# Design review: a minibinder against a halobacterial cyclic nucleotide-binding domain-containing protein

The target, a cyclic nucleotide-binding domain-containing protein from Halobacteria, or possibly one domain of it: MYSIANLQNVDTRELDGEAPTLLQTAAELESERMRPTVWHYKKGEENAYHRQDQQEELYVVLEGTVDVTIERDDQRDVVELTAEDVLLVPPESWRQLRAVEESRVLVVGAPNVADDGILEE

The starting design, a 93-residue minibinder: NEAEKAALEAEFERLDAQSEVVRKQLIDAQKELDALDGPGPENPKTKEEKERIKSDPEIQARIAELKALIARLFAELRRLWARMNAILRELAQ

Co-folded model of the target and the binder:
């Protein structure tokens, strides 16, 4: 059976520190094979620098502007993404998003695994 | 108090402006490196071109210079962002 969610009505969760606010989209949709989430960033908010254990992740900027720090070989690139930009990140690649301005980002991970992030030691 | 908050906000705006300068320098350096040694559809290189690049000491010297510049700029950018984050935490108290 299909499901519908409106981002204005999805339960939110705030994480520690200067992290963005999570809109719990996967829980609202009860998704099975993928894990869609939406993140709301105030200017300067950022995720931790991390990678995933299993999930390939698709990032879609819905609104605003973010800088993505992403590992490439022996260096870290900084890539600017704006609304309608799409980024695909394999699980082993280290990444961090930081908002240049107030932003919203859709993130879809597959397979559906909660808490798949791995932090730097 | 109001004076301390205003000082923190001013410092944040100064750091934000400084970080934008560093960020642009970093992105420009990344573009130059990609043009010389980058993978992907925008800069495809044949086996012959890759071998010429690998064997040309002037090109290799420029690649090394750019990698060092990128590392320094990234480290500076991270320091600026960390200070900005500390200010945001102070303001949020």

The site spans target strands carrying Asp67, Thr69, Arg72, Gln75 through Val78, Glu80 and Arg98, and loops carrying Glu18, Lys43 through Glu46, and Asp74. The binder faces this charge-rich surface with helices 1 and 3. All structures and outcomes here are computed predictions, with no experimental measurement behind them.

Each variant makes one replacement in the running best and is compared with it. A replacement carries forward only where stated.

## The binder's loop beside target Arg72

Owing to the replacement of Pro39 with Phe, the complex is predicted to strengthen. Proline in this binder loop only grazes target Arg72, whereas phenylalanine packs against it. An aromatic ring offers a broad face to an arginine side chain, which plausibly explains the gain. This variant becomes the running best.

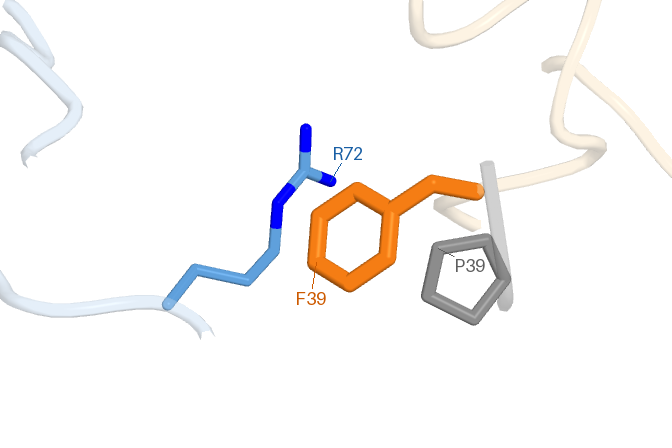
Pro39 to Phe beside target Arg72, with the old side chain in gray, the new one in orange and the target residue in blue. Throughout, dashed lines are the polar contacts of just the one model drawn; the description keeps to bonds found in a majority of the models.

## Helix 3 at target Glu18 and Glu46

For Asn85 to Asp, the takeaway is that predicted binding deteriorates sharply. In the running best, Asn85 on helix 3 rests against target Glu18 and hydrogen-bonds to target Glu46. With aspartate, the binder has no reliable placement. The shape hardly changes, so the likely cause is a negative charge introduced between acidic side chains.

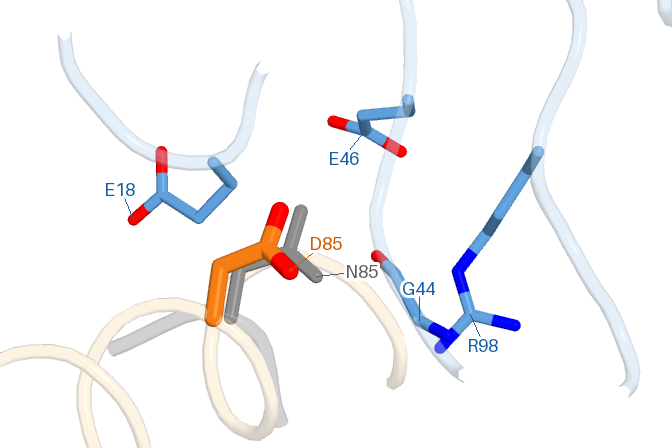
Asn85 to Asp, laid onto the earlier design's pose, with target Glu18, Gly44, Glu46 and Arg98.

Carrying Asn85 to Thr, the design is expected to bind more weakly than the running best. Threonine still touches target Glu18 but makes no contact with target Glu46, and binder Arg89 stops packing against Glu18. A short, branched side chain may cover this patch poorly, and it is also a mediocre fit for a helix.

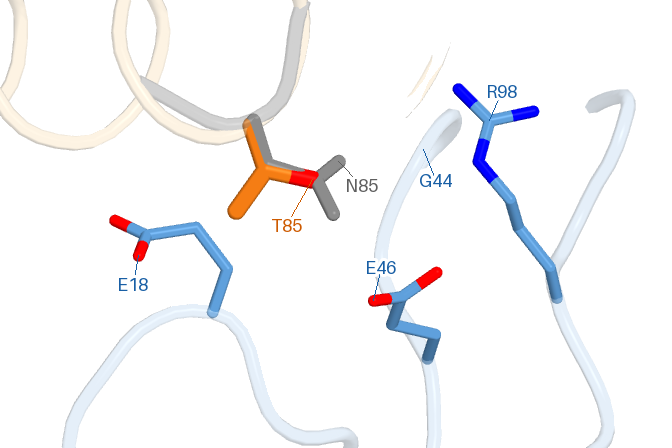
Asn85 to Thr among target Glu18, Gly44, Glu46 and Arg98.

## Helix 1 along the target's strands

With Arg23 changed to His, the modelled complex weakens greatly. Arg23 on helix 1 lies against target Asp67 and Glu80 and forms salt bridges with them, while the variant cannot be placed with confidence. Histidine is shorter and mostly neutral, so it probably lacks both the reach and the charge that these acids favor.

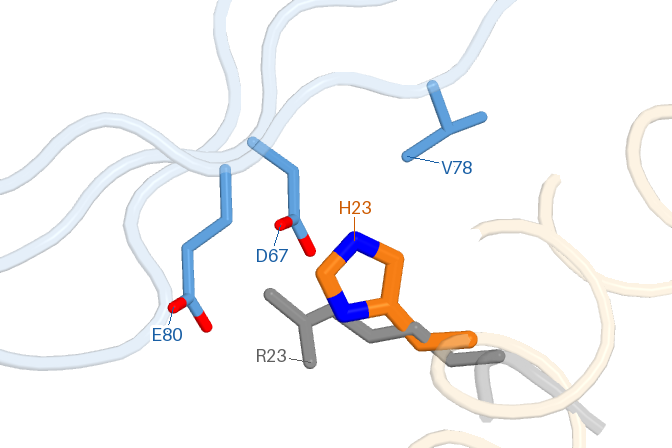
Arg23 to His, overlaid on the earlier design's pose, with target Asp67, Val78 and Glu80.

The takeaway for Leu26 to Pro is a large loss of predicted binding. Binder Leu26 makes a hydrophobic contact with target Val78, and no dependable bound arrangement emerges with proline. Proline lacks the backbone NH that a helix needs, so distortion of helix 1 may matter as much as the missing leucine.

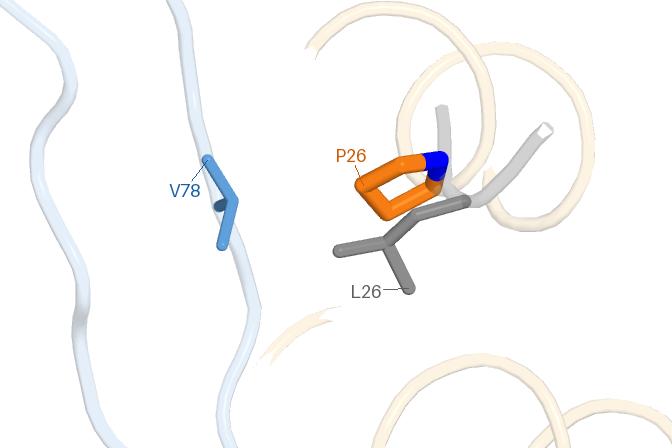
Leu26 to Pro, laid onto the earlier design's pose, beside target Val78.

Carrying Gln30 to Met, the binder is predicted to be far weaker than the running best. Gln30 on helix 1 rests on target Asp77 and hydrogen-bonds to the backbone of target Val78. Methionine has a similar length but no amide for that bond, which may be why the binder's position becomes uncertain.

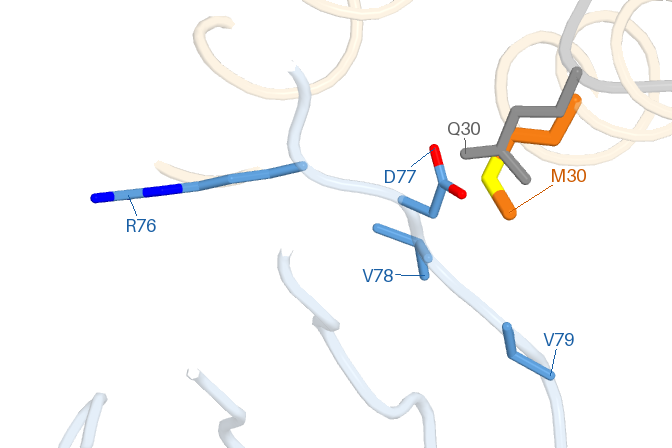
Gln30 to Met opposite target Arg76, Asp77, Val78 and Val79.

## The charged edges and the central strand

After Arg89 to Val, the modelled complex holds about as well as before. Arg89 on helix 3 packs against target Glu18 and forms a salt bridge with it. Valine keeps only the packing, and binder Asn85 also loses its contact with Glu18. This salt bridge appears dispensable, but the variant offers no clear gain and Arg89 stays.

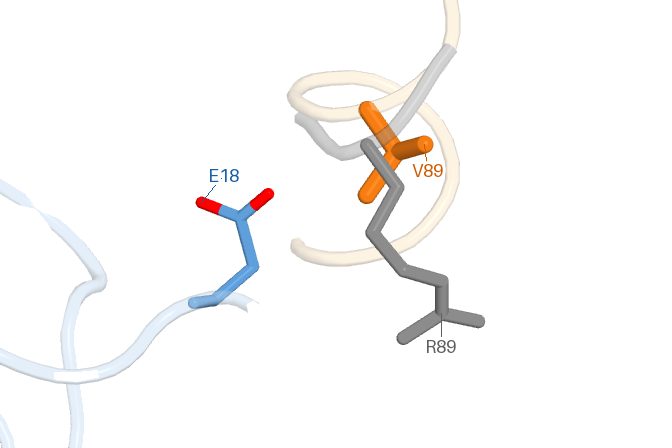
Arg89 to Val beside target Glu18.

For Lys67 to Leu, the verdict is that predicted binding deteriorates. Lys67 on helix 3 forms a salt bridge with target Asp74, whereas leucine leans on neighboring target Gln75. Nonpolar contact on this polar edge apparently does not repay the lost charge pair.

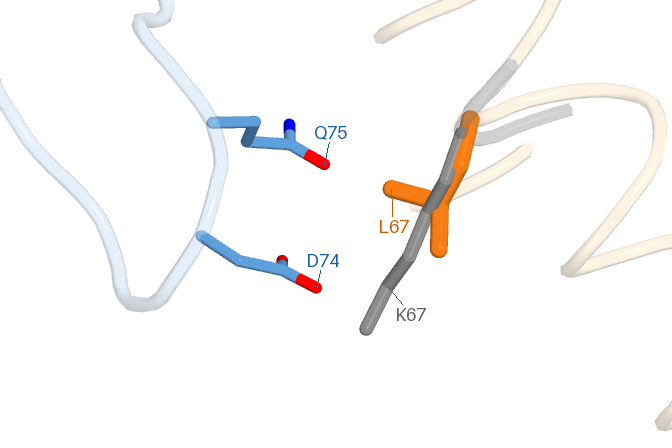
Lys67 to Leu near target Asp74 and Gln75.

With Asp16 to Gly, the design is expected to bind much more weakly than the running best. Asp16 on helix 1 forms a salt bridge with target Lys43, and the variant has no well-defined position on the target. Glycine removes the carboxylate and may also loosen the helix.

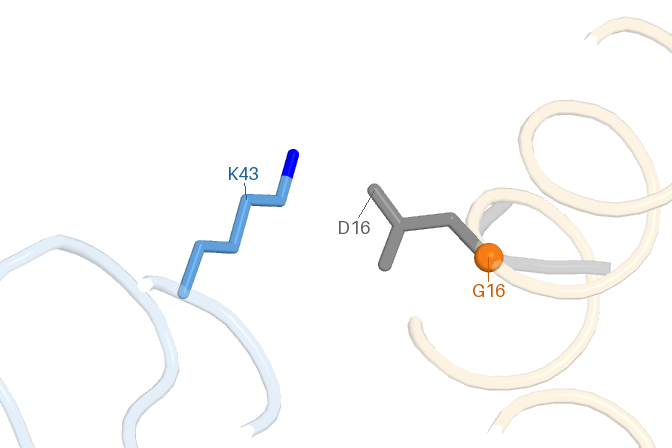
Asp16 to Gly facing target Lys43.

Owing to the replacement of Gln30 with Asn, the predicted complex weakens severely. The contacts of binder Gln30 with target Asp77 and the Val78 backbone give way to an uncertain placement. Asparagine retains the amide but is one methylene shorter, which suggests that the group must also reach far enough.

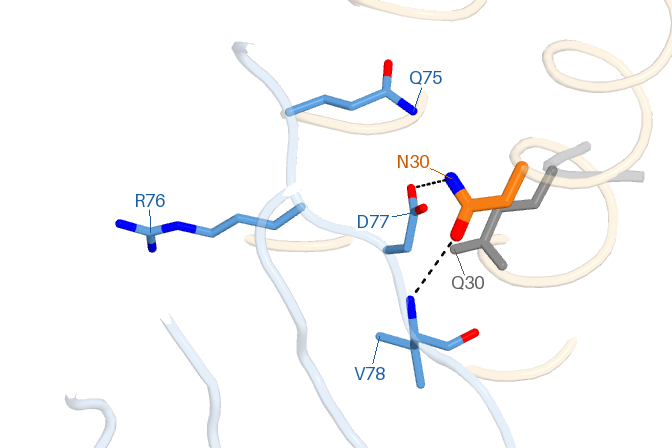
Gln30 to Asn opposite target Gln75, Arg76, Asp77 and Val78.

The takeaway for Lys67 to Met is that computed binding declines. The binder loses its salt bridge to target Asp74, and methionine merely brushes target Gln75. Since methionine roughly preserves lysine's length and flexibility, the missing positive charge is the likelier cause.

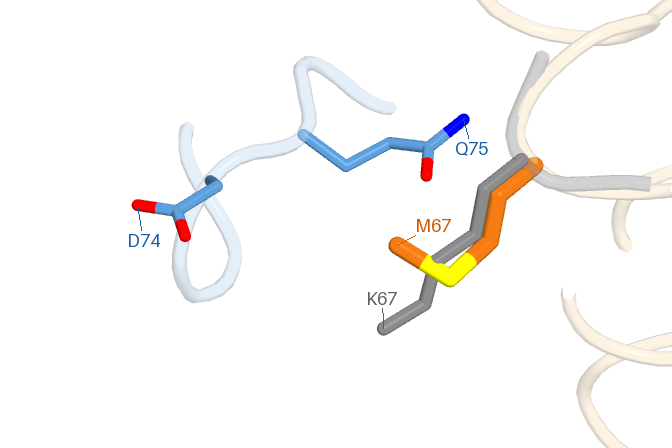
Lys67 to Met near target Asp74 and Gln75.

Carrying Leu77 to Arg, the binder is predicted to be much weaker than the running best. Leu77 on helix 3 has only marginal contact with target Val78, yet the variant yields no trustworthy bound structure. That contact alone does not explain the loss. A long, charged side chain may be hard to accommodate beside the interface's hydrophobic center.

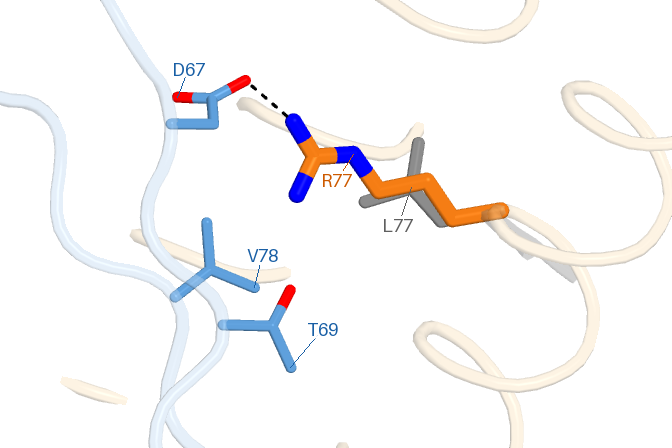
Leu77 to Arg with target Asp67, Thr69 and Val78.

## The target's loops and the Val78 backbone

With Asn85 changed to Leu, the modelled complex strengthens. Binder Leu85 packs against target Glu46, giving up asparagine's hydrogen bond to that residue and its contact with target Glu18. The hydrogen bond is evidently not required. Leucine avoids aspartate's charge and suits a helix better than threonine or asparagine, which may account for the pattern here. Leu85 joins Phe39 in the running best.

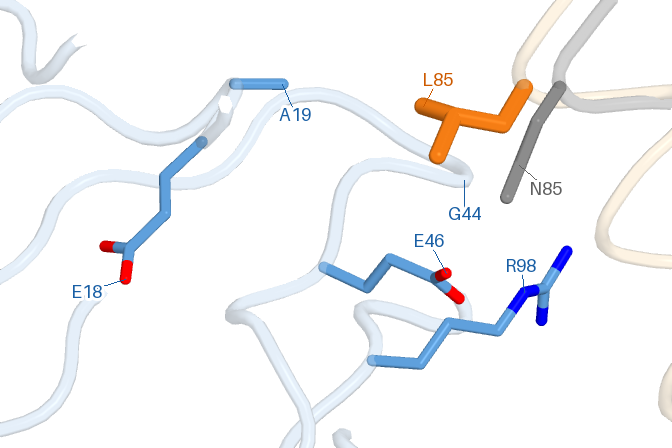
Asn85 to Leu among target Glu18, Ala19, Gly44, Glu46 and Arg98.

For Gln30 to Trp, the result is a steep fall in predicted binding. Where glutamine fits against target Asp77 and bonds to the Val78 backbone, tryptophan leaves the binder without a reliable placement. Its bulky, rigid ring probably cannot reproduce that bond and may crowd the strand.

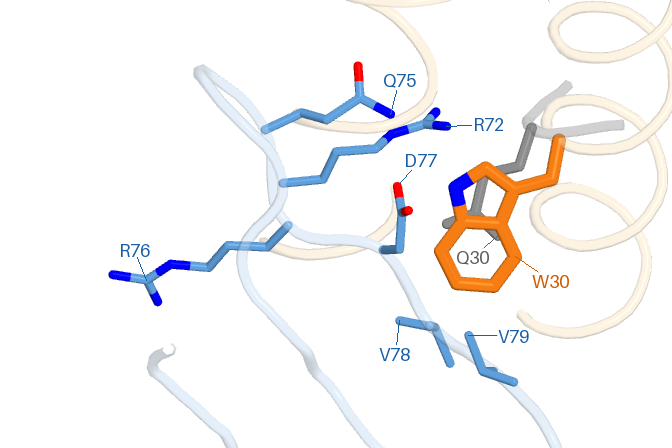
Gln30 to Trp, overlaid on the earlier design's pose, with target Arg72 and Gln75 through Val79.

Bearing Asp16 to Leu, the design is expected to bind far more weakly than the running best. Leucine cannot form the salt bridge to target Lys43, and the bound arrangement is unresolved. Because helix-friendly leucine fares badly just as glycine does, the lost charge is a better explanation than helix stability.

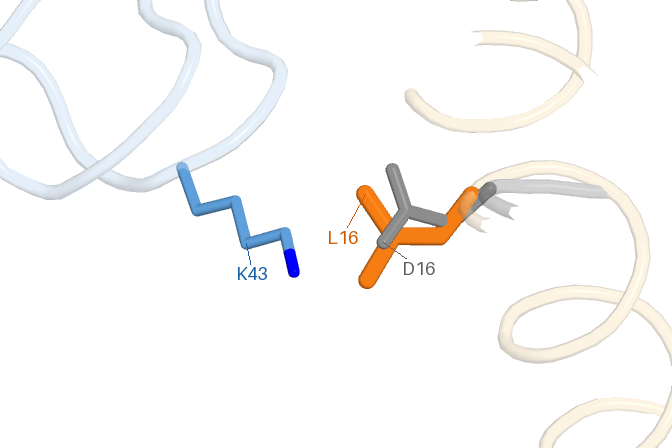
Asp16 to Leu, laid onto the earlier design's pose, facing target Lys43.

## The target stretch from Arg72 to Val78

Owing to the replacement of Lys67 with Asn, the complex is predicted to weaken. The binder's asparagine only skims target Gln75, and the salt bridge to target Asp74 is gone. A neutral polar residue thus falls short as leucine and methionine do, again pointing to charge.

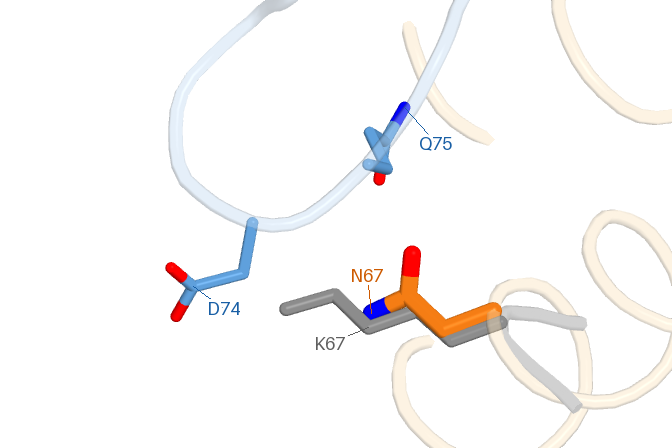
Lys67 to Asn near target Asp74 and Gln75.

The takeaway for Gln30 to Leu is that modelled binding drops sharply. Leucine's side chain cannot hydrogen-bond to the backbone of target Val78, and the binder finds no convincing position. Covering a polar backbone group without giving it a partner is probably costly.

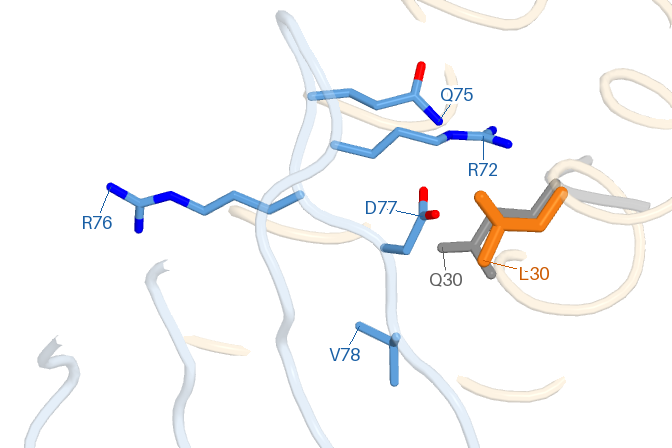
Gln30 to Leu, overlaid on the earlier design's pose, with target Arg72 and Gln75 through Val78.

Carrying Leu33 to Arg, the binder is predicted to be far stronger than the running best. Leu33 on helix 1 scarcely reaches target Arg72 and Gln75. Arginine hydrogen-bonds to Gln75 and forms a salt bridge with target Asp77, while binder Lys67 gains packing and a backbone hydrogen bond with Gln75. These additions appear to outweigh the nearby positive charge of target Arg72. Arg33 is carried forward.

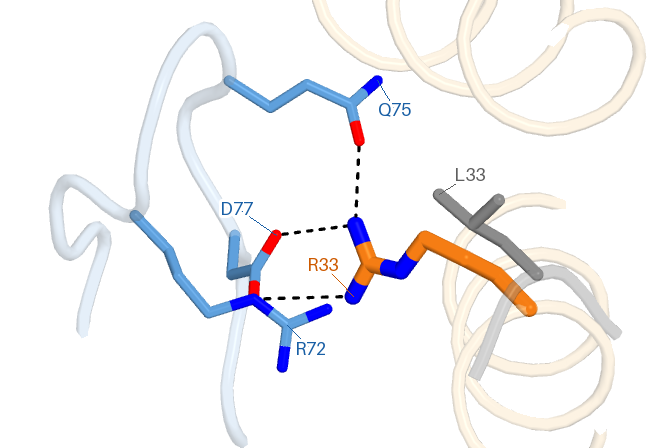
Leu33 to Arg among target Arg72, Gln75 and Asp77.

When Gln30 to Met is repeated, now alongside Leu85 and Arg33, the predicted complex weakens greatly. This time the binder has a defined position, with methionine lying against target Asp77 and Val78, but the hydrogen bond to the Val78 backbone is absent. This suggests that packing cannot substitute for that bond, and Gln30 stays.

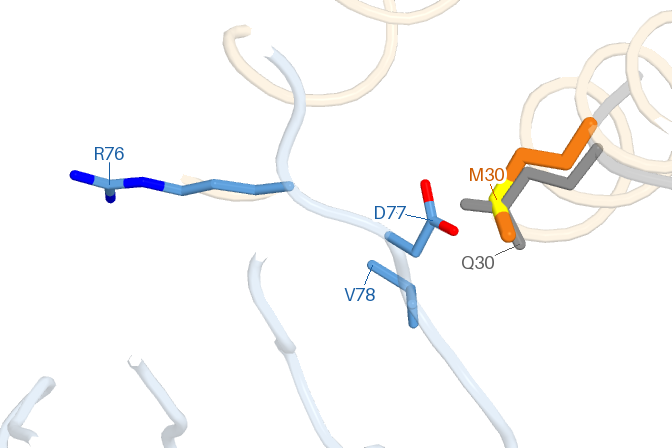
Gln30 to Met opposite target Arg76, Asp77 and Val78.

## The whole interface

The best design overall combines Pro39 to Phe, Asn85 to Leu and Leu33 to Arg. It is predicted to bind far better than the starting design, and its interface is modelled with confidence.

Its sequence: NEAEKAALEAEFERLDAQSEVVRKQLIDAQKERDALDGFGPENPKTKEEKERIKSDPEIQARIAELKALIARLFAELRRLWARMLAILRELAQ

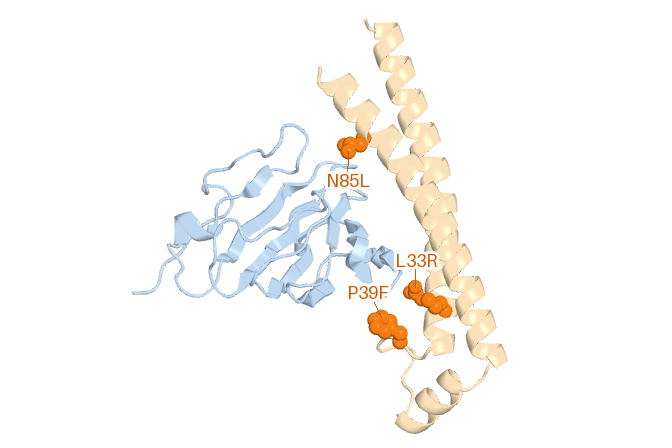
The final complex, with the target in pale blue, the binder in pale orange and the side chains that differ from the start as orange spheres.

The predictions favor a binder anchored by polar side chains along helix 1. Position 30 calls for glutamine to reach the backbone of target Val78, and every alternative tried is far worse. Around it, complementary charges are preferred: binder Asp16 against target Lys43, binder Arg23 against target Asp67 and Glu80, and binder Arg33 against target Asp77. On helix 3, Lys67 supplies the positive partner for target Asp74.

Nonpolar side chains are favored at binder Leu26 and Leu77 near target Val78, at binder Leu85 against target Glu46, and at binder Phe39, whose ring meets target Arg72. Binder Phe74 and Trp81 also pack against the strands, though no variant tests them. Position 89 accepts either arginine or valine.

The predictions argue against neutralizing binder positions 16, 23 or 67, placing proline at 26 or arginine at 77, using aspartate or threonine at 85, and shortening or removing the amide side chain at 30.